Client: Which surface of elongation factor Ts does this 75-residue minibinder cover?

The target sequence: MLATHMGGKIGVLVDVETDVVNDAVKEMAKNVAMQIAALKPQYTSDSEVSAEYIEYEKEILMAQIQNDPKESQKPAKVIEGMITGRIKKELKEICLLDQTYVKAEDGKQSVAKYVERVAKENGAKITVKGFVRYETGDGIEKKEENFAEEVAKQMEN

The starting design: NEEFERILRRLEARLSQAAEMLMKMYEAYERMAENAEEGGEEAREILAEFLRKIKRDMKEYRKLKAVVLRMRARR

Computed backbone of the complex, before any changes:
């Protein structure tokens, strides 16, 4: 089934595979679409995140640590632990299923646990297959355009 | 010299990540578009806007790729 959410300049479409389609499952799918709109995940699950992406993020974090006089003085093993912890936190934020569900009554339940609970309560097998999200006027596109143009100008000289 | 190589490495990583993301966006679009012909008007509108996003991001990807290729040629 496909669930939609449109609000302001944001649109979300989520693909929910389910063998049971009732009002409870439909509401869950709408809530997941609203989660995606609000929390802007890049991936559905952490299994979609490439090793290349992880290594790139580690490289950025290492450079940040090396530019901080206090942090760069720490032992290599401590720095490795800091990077590992920051990567784990980032993955939790960018992977939909690992995010804290914004409507969780306890403020702690993950989106994955929310979907599991609805599946169990309704005798359903539910899988979030994927989603698309757009936001009109997205600043990411403008940022990349300016950066590429600046580098191109330097290369022309 | 070290600065040039560091910038090039950064841009190469960005290019690889952008390529990966674009492939995932096209895959998601194609999968959902099959159902959208049978879906509601809202789903079709969302997919049309998402396709426009893919096209814009592809333009930025091509610009970044051109920059990376020029830098590689000057190594």
């Amino acid at each position: 089934m496909l669930a939609t959410h449109m609000g302001g300049k944001i649109g979300v479409l989520v693909d929910v595979e389910t063998d049971v389609v009732n009002d409870a499952v439909k509401e869950m799918a709408k809530n997941v679409a609203m989660q995606i709109a609000a929390l802007k995940p890049q991936y559905t699950s952490d299994s979609e995140v490439s090793a290349e992406y992880i290594e790139y993020e580690k490289e950025i974090l290492m450079a940040q640590i090396q530019n901080d006089p206090k942090e760069s003085q720490k032992p290599a093993k401590v720095i490795e632990g800091m990077i590992t912890g920051r990567i784990k936190k980032e993955l939790k934020e960018i992977c939909l299923l690992d995010q804290t569900y914004v409507k969780a009554e306890d403020g702690k339940q993950s989106v994955a646990k929310y979907v599991e609970r609805v599946a169990k309560e309704n005798g359903a097998k539910i899988t979030v297959k994927g989603f698309v999200r757009y936001e009109t006027g997205d600043g990411i596109e403008k940022k990349e355009e300016n950066f590429a143009e600046e580098v191109a100008k330097q290369m022309e000289n | 010299n070290e600065e040039f190589e560091r910038i090039l490495r950064r841009l190469e990583a960005r290019l690889s990540q952008a390529a990966e993301m674009l492939m995932k966006m096209y895959e998601a679009y194609e999968r959902m578009a099959e159902n959208a012909e049978e879906g509601g008007e809202e789903a079709r509108e969302i997919l049309a806007e998402f396709l426009r996003k893919i096209k814009r991001d592809m333009k930025e990807y091509r610009k970044l790729k051109a920059v990376v290729l020029r830098m590689r040629a000057r190594r």

Consultant: Its two helices lie across a largely hydrophobic sheet and reach two helical patches, one around target Tyr53 and Tyr56, edged by glutamates, and one around target Met155. The structures and binding effects described here may be plausible, but all are computed rather than measured. Each variant is built on and compared with the best design so far, called the reference.

Client: How does L11V + A28L + E45A + I46F do?

Consultant: Predicted binding is greatly reduced. In the reference, binder Ile46 nestles among target Thr4, Met6, Gly11, Val12 and Tyr134, while binder Glu45 meets target Met6 and binder Leu11 meets target Phe147. A rigid ring at 46 may crowd the sheet, but the variant cannot be placed reliably, and no edit is isolated.

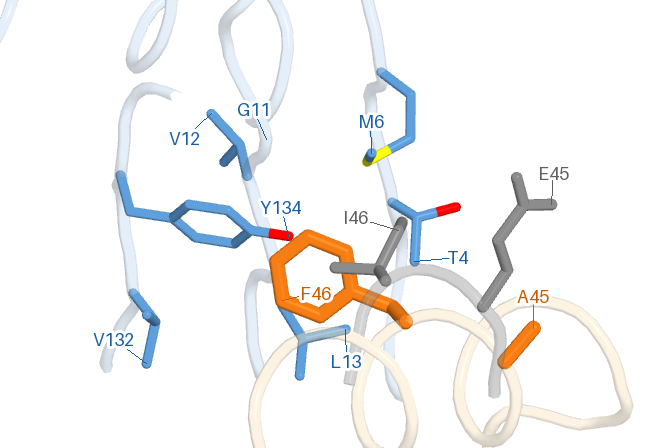
I46F and E45A near target Thr4, Met6 and Tyr134, with old side chains gray, new ones orange and target residues blue. Here and below, any dashes link polar atoms that lie close in one sampled model; the text goes by what most predictions agree on, which may be fewer bonds.

Client: What about Q17I?

Consultant: It is expected to be a much stronger binder, and becomes the reference. Gln17, on the binder's first helix, rests against target Tyr53 and Tyr56. Isoleucine keeps both neighbours and also reaches target Glu52. A nonpolar side chain probably suits these aromatic rings better than an amide that must shed water.

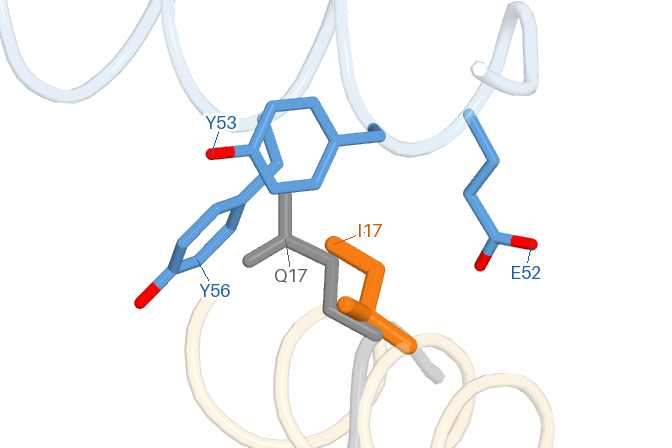
Q17I beside target Glu52, Tyr53 and Tyr56.

Client: And A28D + L47I + F50I + L64F?

Consultant: This badly underperforms in silico, with no dependable pose. In the reference, binder Leu47 covers target Leu13, and binder Phe50 covers target Val132 and Arg133. Reshaping both may loosen the fit, while binder Asp28 would bring a charge close to the hydrophobic sheet.

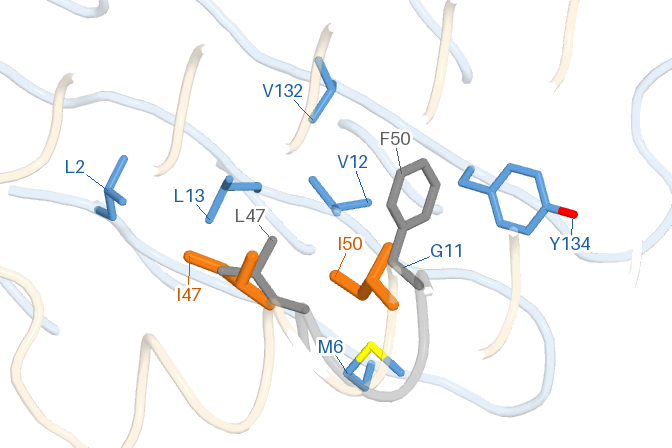
F50I and L47I near target Leu13, Val132 and Tyr134.

Client: What happens with R14H + E42Q + L64F + R74D?

Consultant: It is far less likely to bind, by the model. The reference has binder Arg14 against target Tyr56, with hydrogen bonds from binder Glu42 to target Thr4 and from binder Arg74 to the backbone of target Met155. These widely spaced contacts may all suffer, though the variant's placement is too uncertain to tell.

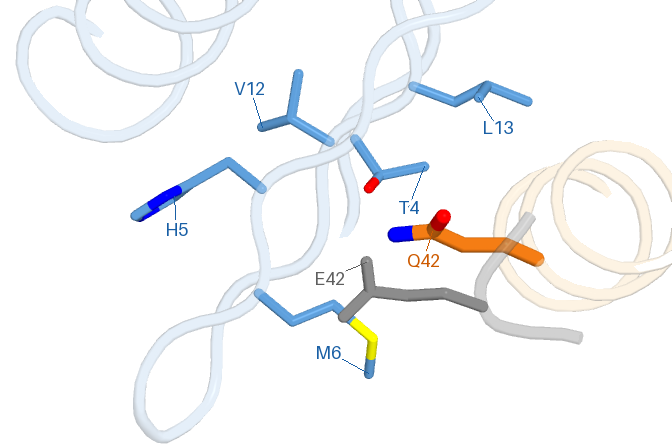
E42Q near target Thr4, His5 and Met6, with the variant laid onto the earlier pose.

Client: How about R14Y + A28G?

Consultant: It is far inferior by the score, and finds no convincing position on the target. Tyrosine replaces the binder arginine lying along target Tyr56, and glycine may weaken the binder's first helix where it skims the sheet. Either could be responsible.

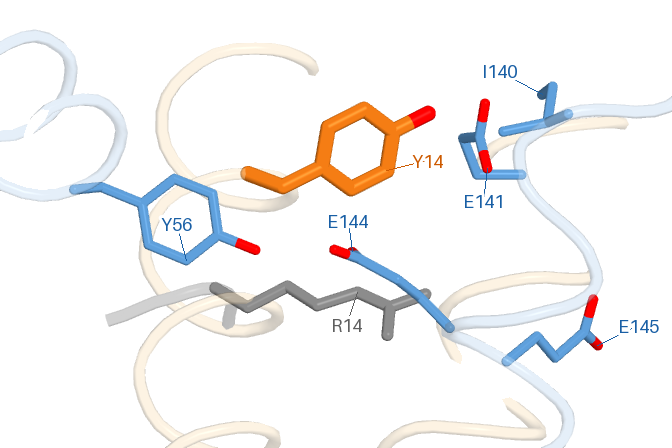
R14Y with target Tyr56, Glu144 and Glu145, the variant overlaid on the earlier pose.

Client: What does F4L + S16A + E49R + F50M do?

Consultant: Predicted binding is sharply reduced. Binder Ala16 cannot make serine's hydrogen bond to target Glu52. Binder Leu4 still meets target Met155, and binder Arg49 and Met50 both touch target Tyr134. The lost bond or the removal of aromatic rings may matter, but their effects cannot be separated.

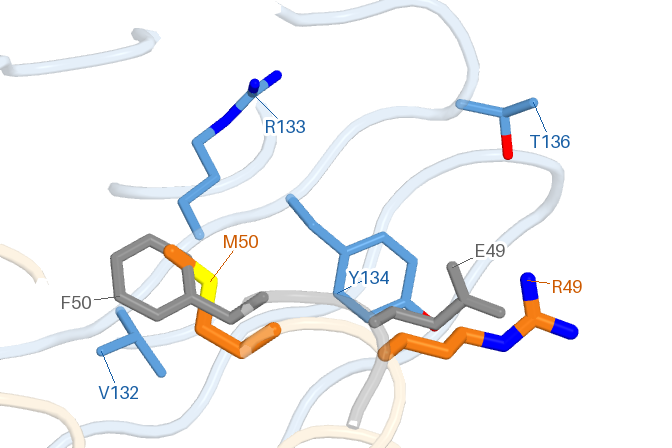
F50M and E49R beside target Val132, Arg133 and Tyr134.

Client: And L11Y + A13K + Y29L + F50Y?

Consultant: It is expected to be a much weaker binder. It docks differently: binder residue 13 leaves target Tyr56, binder Leu29 meets target Leu13, and the binder's ring at 50 moves from target Val132 and Arg133 to Met6. Such a rearrangement says little about any individual edit.

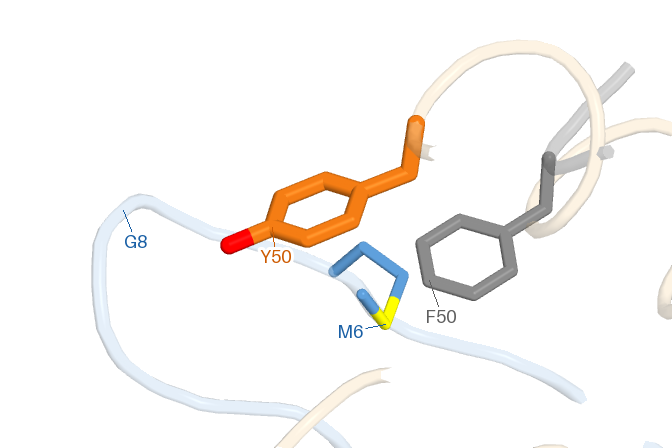
F50Y near target Met6 and Gly8, with the old binder laid onto the new pose.

Client: What of M32F + E42Q + E45F + L47W?

Consultant: By the model, it is much less likely to bind, and no trustworthy pose emerges. Binder Met32 and Leu47 share target Leu13 in the reference, with the methionine also spreading over target Gly130, Phe131 and Val132. Bulky rings may not fit this closely packed layer.

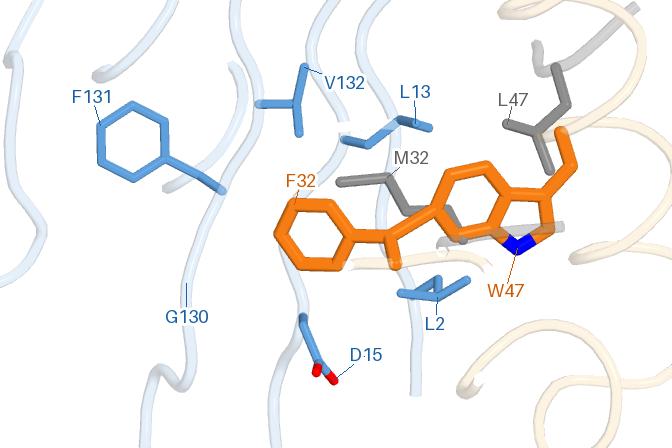
M32F and L47W near target Leu13, Phe131 and Val132.

Client: How does F4I fare?

Consultant: It underperforms by a wide margin in silico. Binder Phe4 leans on target Met155, whereas isoleucine makes no lasting contact and the binder shifts. This edit stands alone, so the position matters. The shorter, beta-branched side chain probably cannot steady this end of the helix as the ring does.

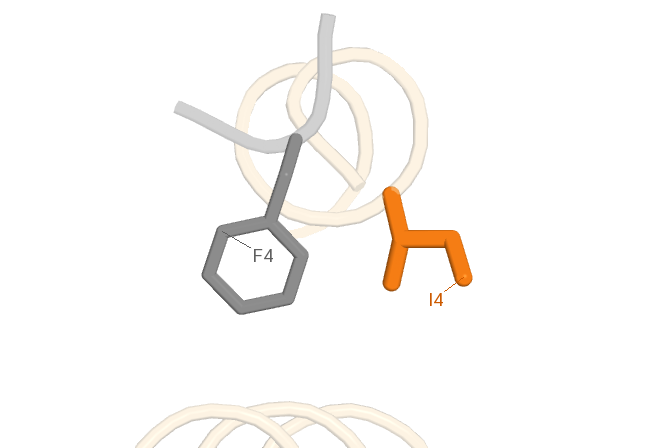
F4I with the old binder laid onto the new pose and no target residue close enough to draw.

Client: What about I7L + A13L + N35R + F50Y?

Consultant: Predicted binding is improved, and all four edits join the reference. Binder Leu7 newly reaches target Val151, and binder Leu13 extends alanine's contact with target Tyr56 to Glu52 and Glu55. Binder Arg35 lies against target Leu2 and forms a salt bridge with target Asp15, while binder Tyr50 stays on target Val132 and Arg133. Broader packing and the charge pair plausibly help, but the credit belongs to the group.

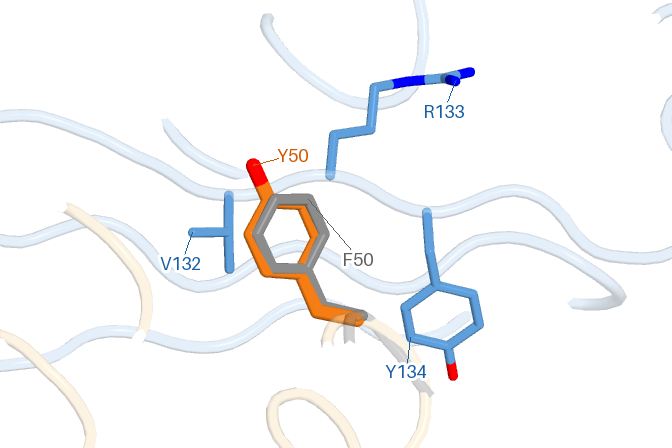
F50Y beside target Val132, Arg133 and Tyr134.

Client: And M21R + A36P?

Consultant: Predicted binding is essentially unchanged, so the reference stays. Binder residue 21 trades packing against target Tyr43 for a hydrogen bond to target Gln42, perhaps an even exchange. Binder Pro36 gives up only a glancing contact with target Leu2, and the pair is tolerated despite proline's tendency to break helices.

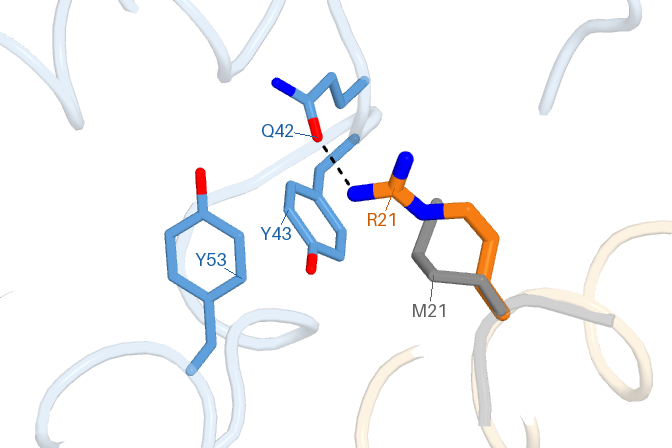
M21R beside target Gln42, Tyr43 and Tyr53.

Client: What comes of E20K + A28N?

Consultant: It outperforms the reference in silico and replaces it. Binder Glu20 hydrogen-bonds to target Ser50 but sits near the like charge of target Glu52, and lysine turns that repulsion into a salt bridge. Binder Asn28 hydrogen-bonds to the backbone of target Phe131, a residue alanine only grazes. Binder Lys24 and Arg31 also gain salt bridges to target Glu48 and Asp15, respectively. Both edits may contribute.

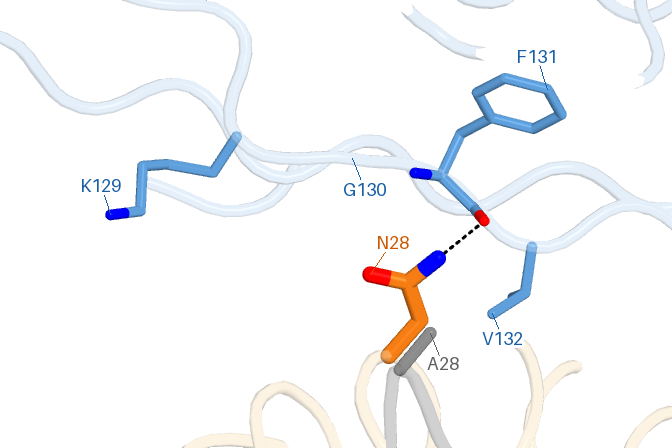
A28N beside target Lys129, Gly130, Phe131 and Val132.

Client: How about S16K + K24E + E42R + I46T?

Consultant: By the score it is far inferior. The binder adopts another pose, and these positions lose their hydrogen bonds to target Glu52 and Thr4, the salt bridge to target Glu48, and the isoleucine's broad hold on the sheet. Reversed charges and a smaller, polar residue at 46 are all plausible causes.

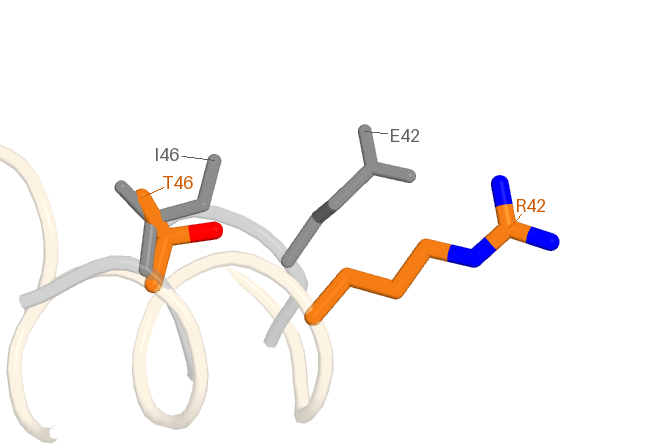
I46T and E42R, with the old binder overlaid on the new pose and no target residue within drawing range.

Client: What does R35D + R74I give?

Consultant: A much weaker binder is expected. The pose changes, and neither new residue holds on to the target. Binder Asp35 would likely repel target Asp15, the arginine's partner, and the side chain of binder Ile74 cannot hydrogen-bond to the backbone of target Met155.

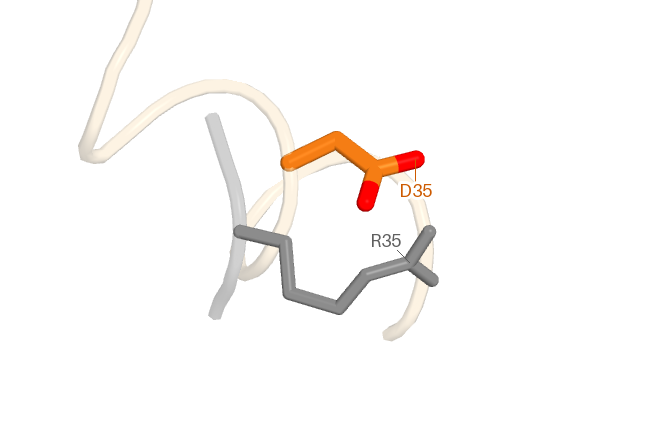
R35D, with the old binder laid onto the new pose and no target residue near enough to show.

Client: And N28V + Y29I?

Consultant: Predicted binding is reduced. Binder Val28 lacks the amide that bonds to the backbone of target Phe131, and binder Ile29 loses tyrosine's faint contact with target Val132. The missing bond is a reasonable explanation, although adjacent beta-branched residues may also destabilize the helix.

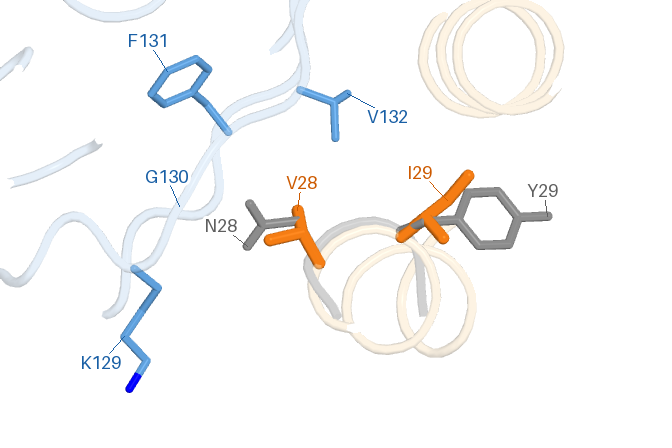
N28V and Y29I near target Phe131 and Val132.

Client: How does S16T + K53A compare?

Consultant: It is about level by the score, and is not carried forward. Binder Thr16 still touches target Glu52 without serine's hydrogen bond, binder Ala53 no longer reaches target Tyr134, and binder Arg74 loses its bond to the target backbone. None of these interactions seems essential here, which also cautions against blaming S16A alone earlier.

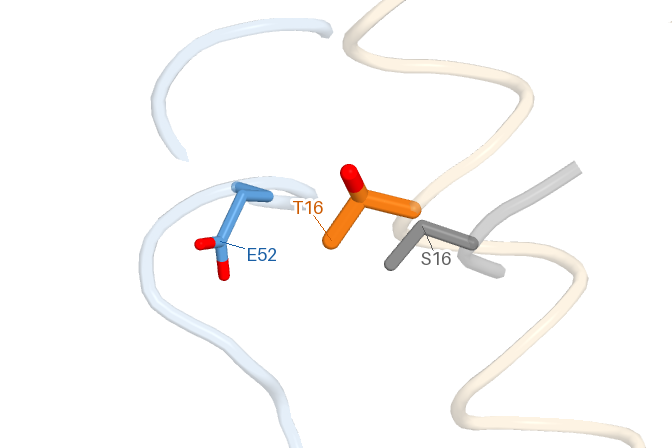
S16T beside target Glu52.

Client: What about F4W + R9S + I17M + A43F?

Consultant: It is far less likely to bind, by the model. Binder Trp4 loses the contact with target Met155, and binder Ser9 loses arginine's salt bridge to target Glu55. Binder Met17 keeps isoleucine's neighbours, and binder Phe43 adds target Leu2. The loss at position 4 echoes F4I and suggests that shape matters there, though the other edits may share the blame.

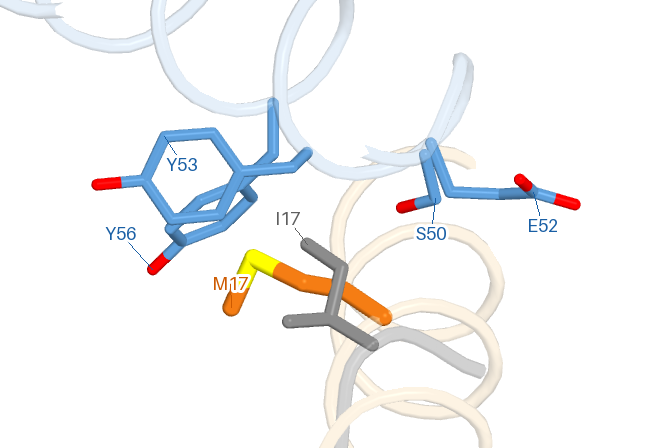
I17M beside target Glu52, Tyr53 and Tyr56.

Client: And I46R + E49M + Y50L + R56L?

Consultant: Predicted binding is greatly reduced. The binder sits differently, and its residues 46, 49 and 50 all lose their contacts with the target sheet. Burying arginine's charge in the isoleucine's largely nonpolar site is a likely cause, though it is not isolated.

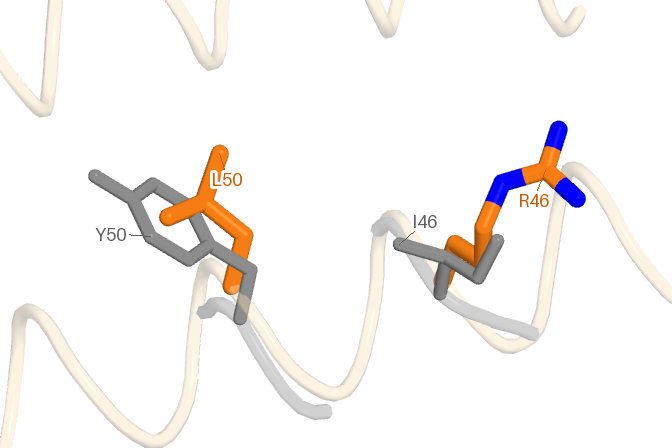
I46R and Y50L, with the old binder overlaid on the new pose and no target residue close enough to draw.

Client: Which design is best overall?

Consultant: The one carrying I7L + A13L + Q17I + E20K + A28N + N35R + F50Y. It is expected to be a much stronger binder than the start, and its interface is predicted with confidence.

Its sequence: NEEFERLLRRLELRLSIAAKMLMKMYENYERMAERAEEGGEEAREILAEYLRKIKRDMKEYRKLKAVVLRMRARR

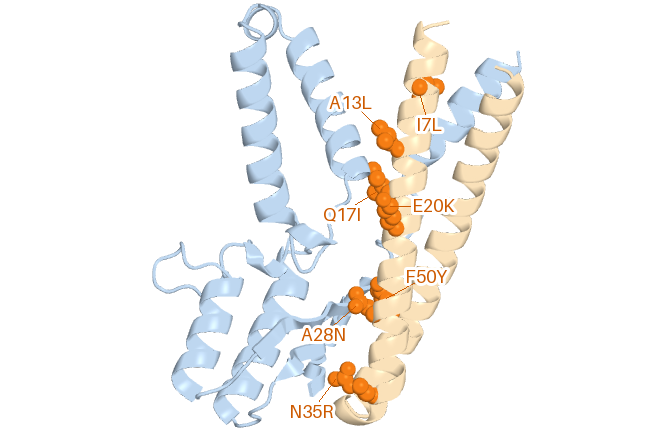
The whole final complex, target pale blue and binder pale orange, with side chains that differ from the start as orange spheres.

Client: So what does this target want from a binder?

Consultant: The predictions favor a close hydrophobic fit over the sheet, from binder Met32, Ile46 and Leu47, with an aromatic ring at 50. They favor aliphatic side chains at binder 13 and 17 against target Tyr56, and binder Phe4 and Leu7 against target Met155 and Val151. Only positions 4 and 17 are tested alone, so the rest is inferred from combinations.

Around that core, they favor positive charges facing the target's acids: binder Lys20 at target Glu52, Lys24 at target Glu48, Arg9 at target Glu55, and Arg31 and Arg35 at target Asp15. Binder Asn28 and Glu42 add hydrogen bonds to the sheet, and binder Arg74 rests on target Met155. Binder positions 16, 21 and 53 appear more forgiving.

The predictions argue against replacing binder Phe4, forcing rings into binder positions 32, 46 or 47, making position 46 polar or charged, and turning acidic side chains toward the target's acidic rim.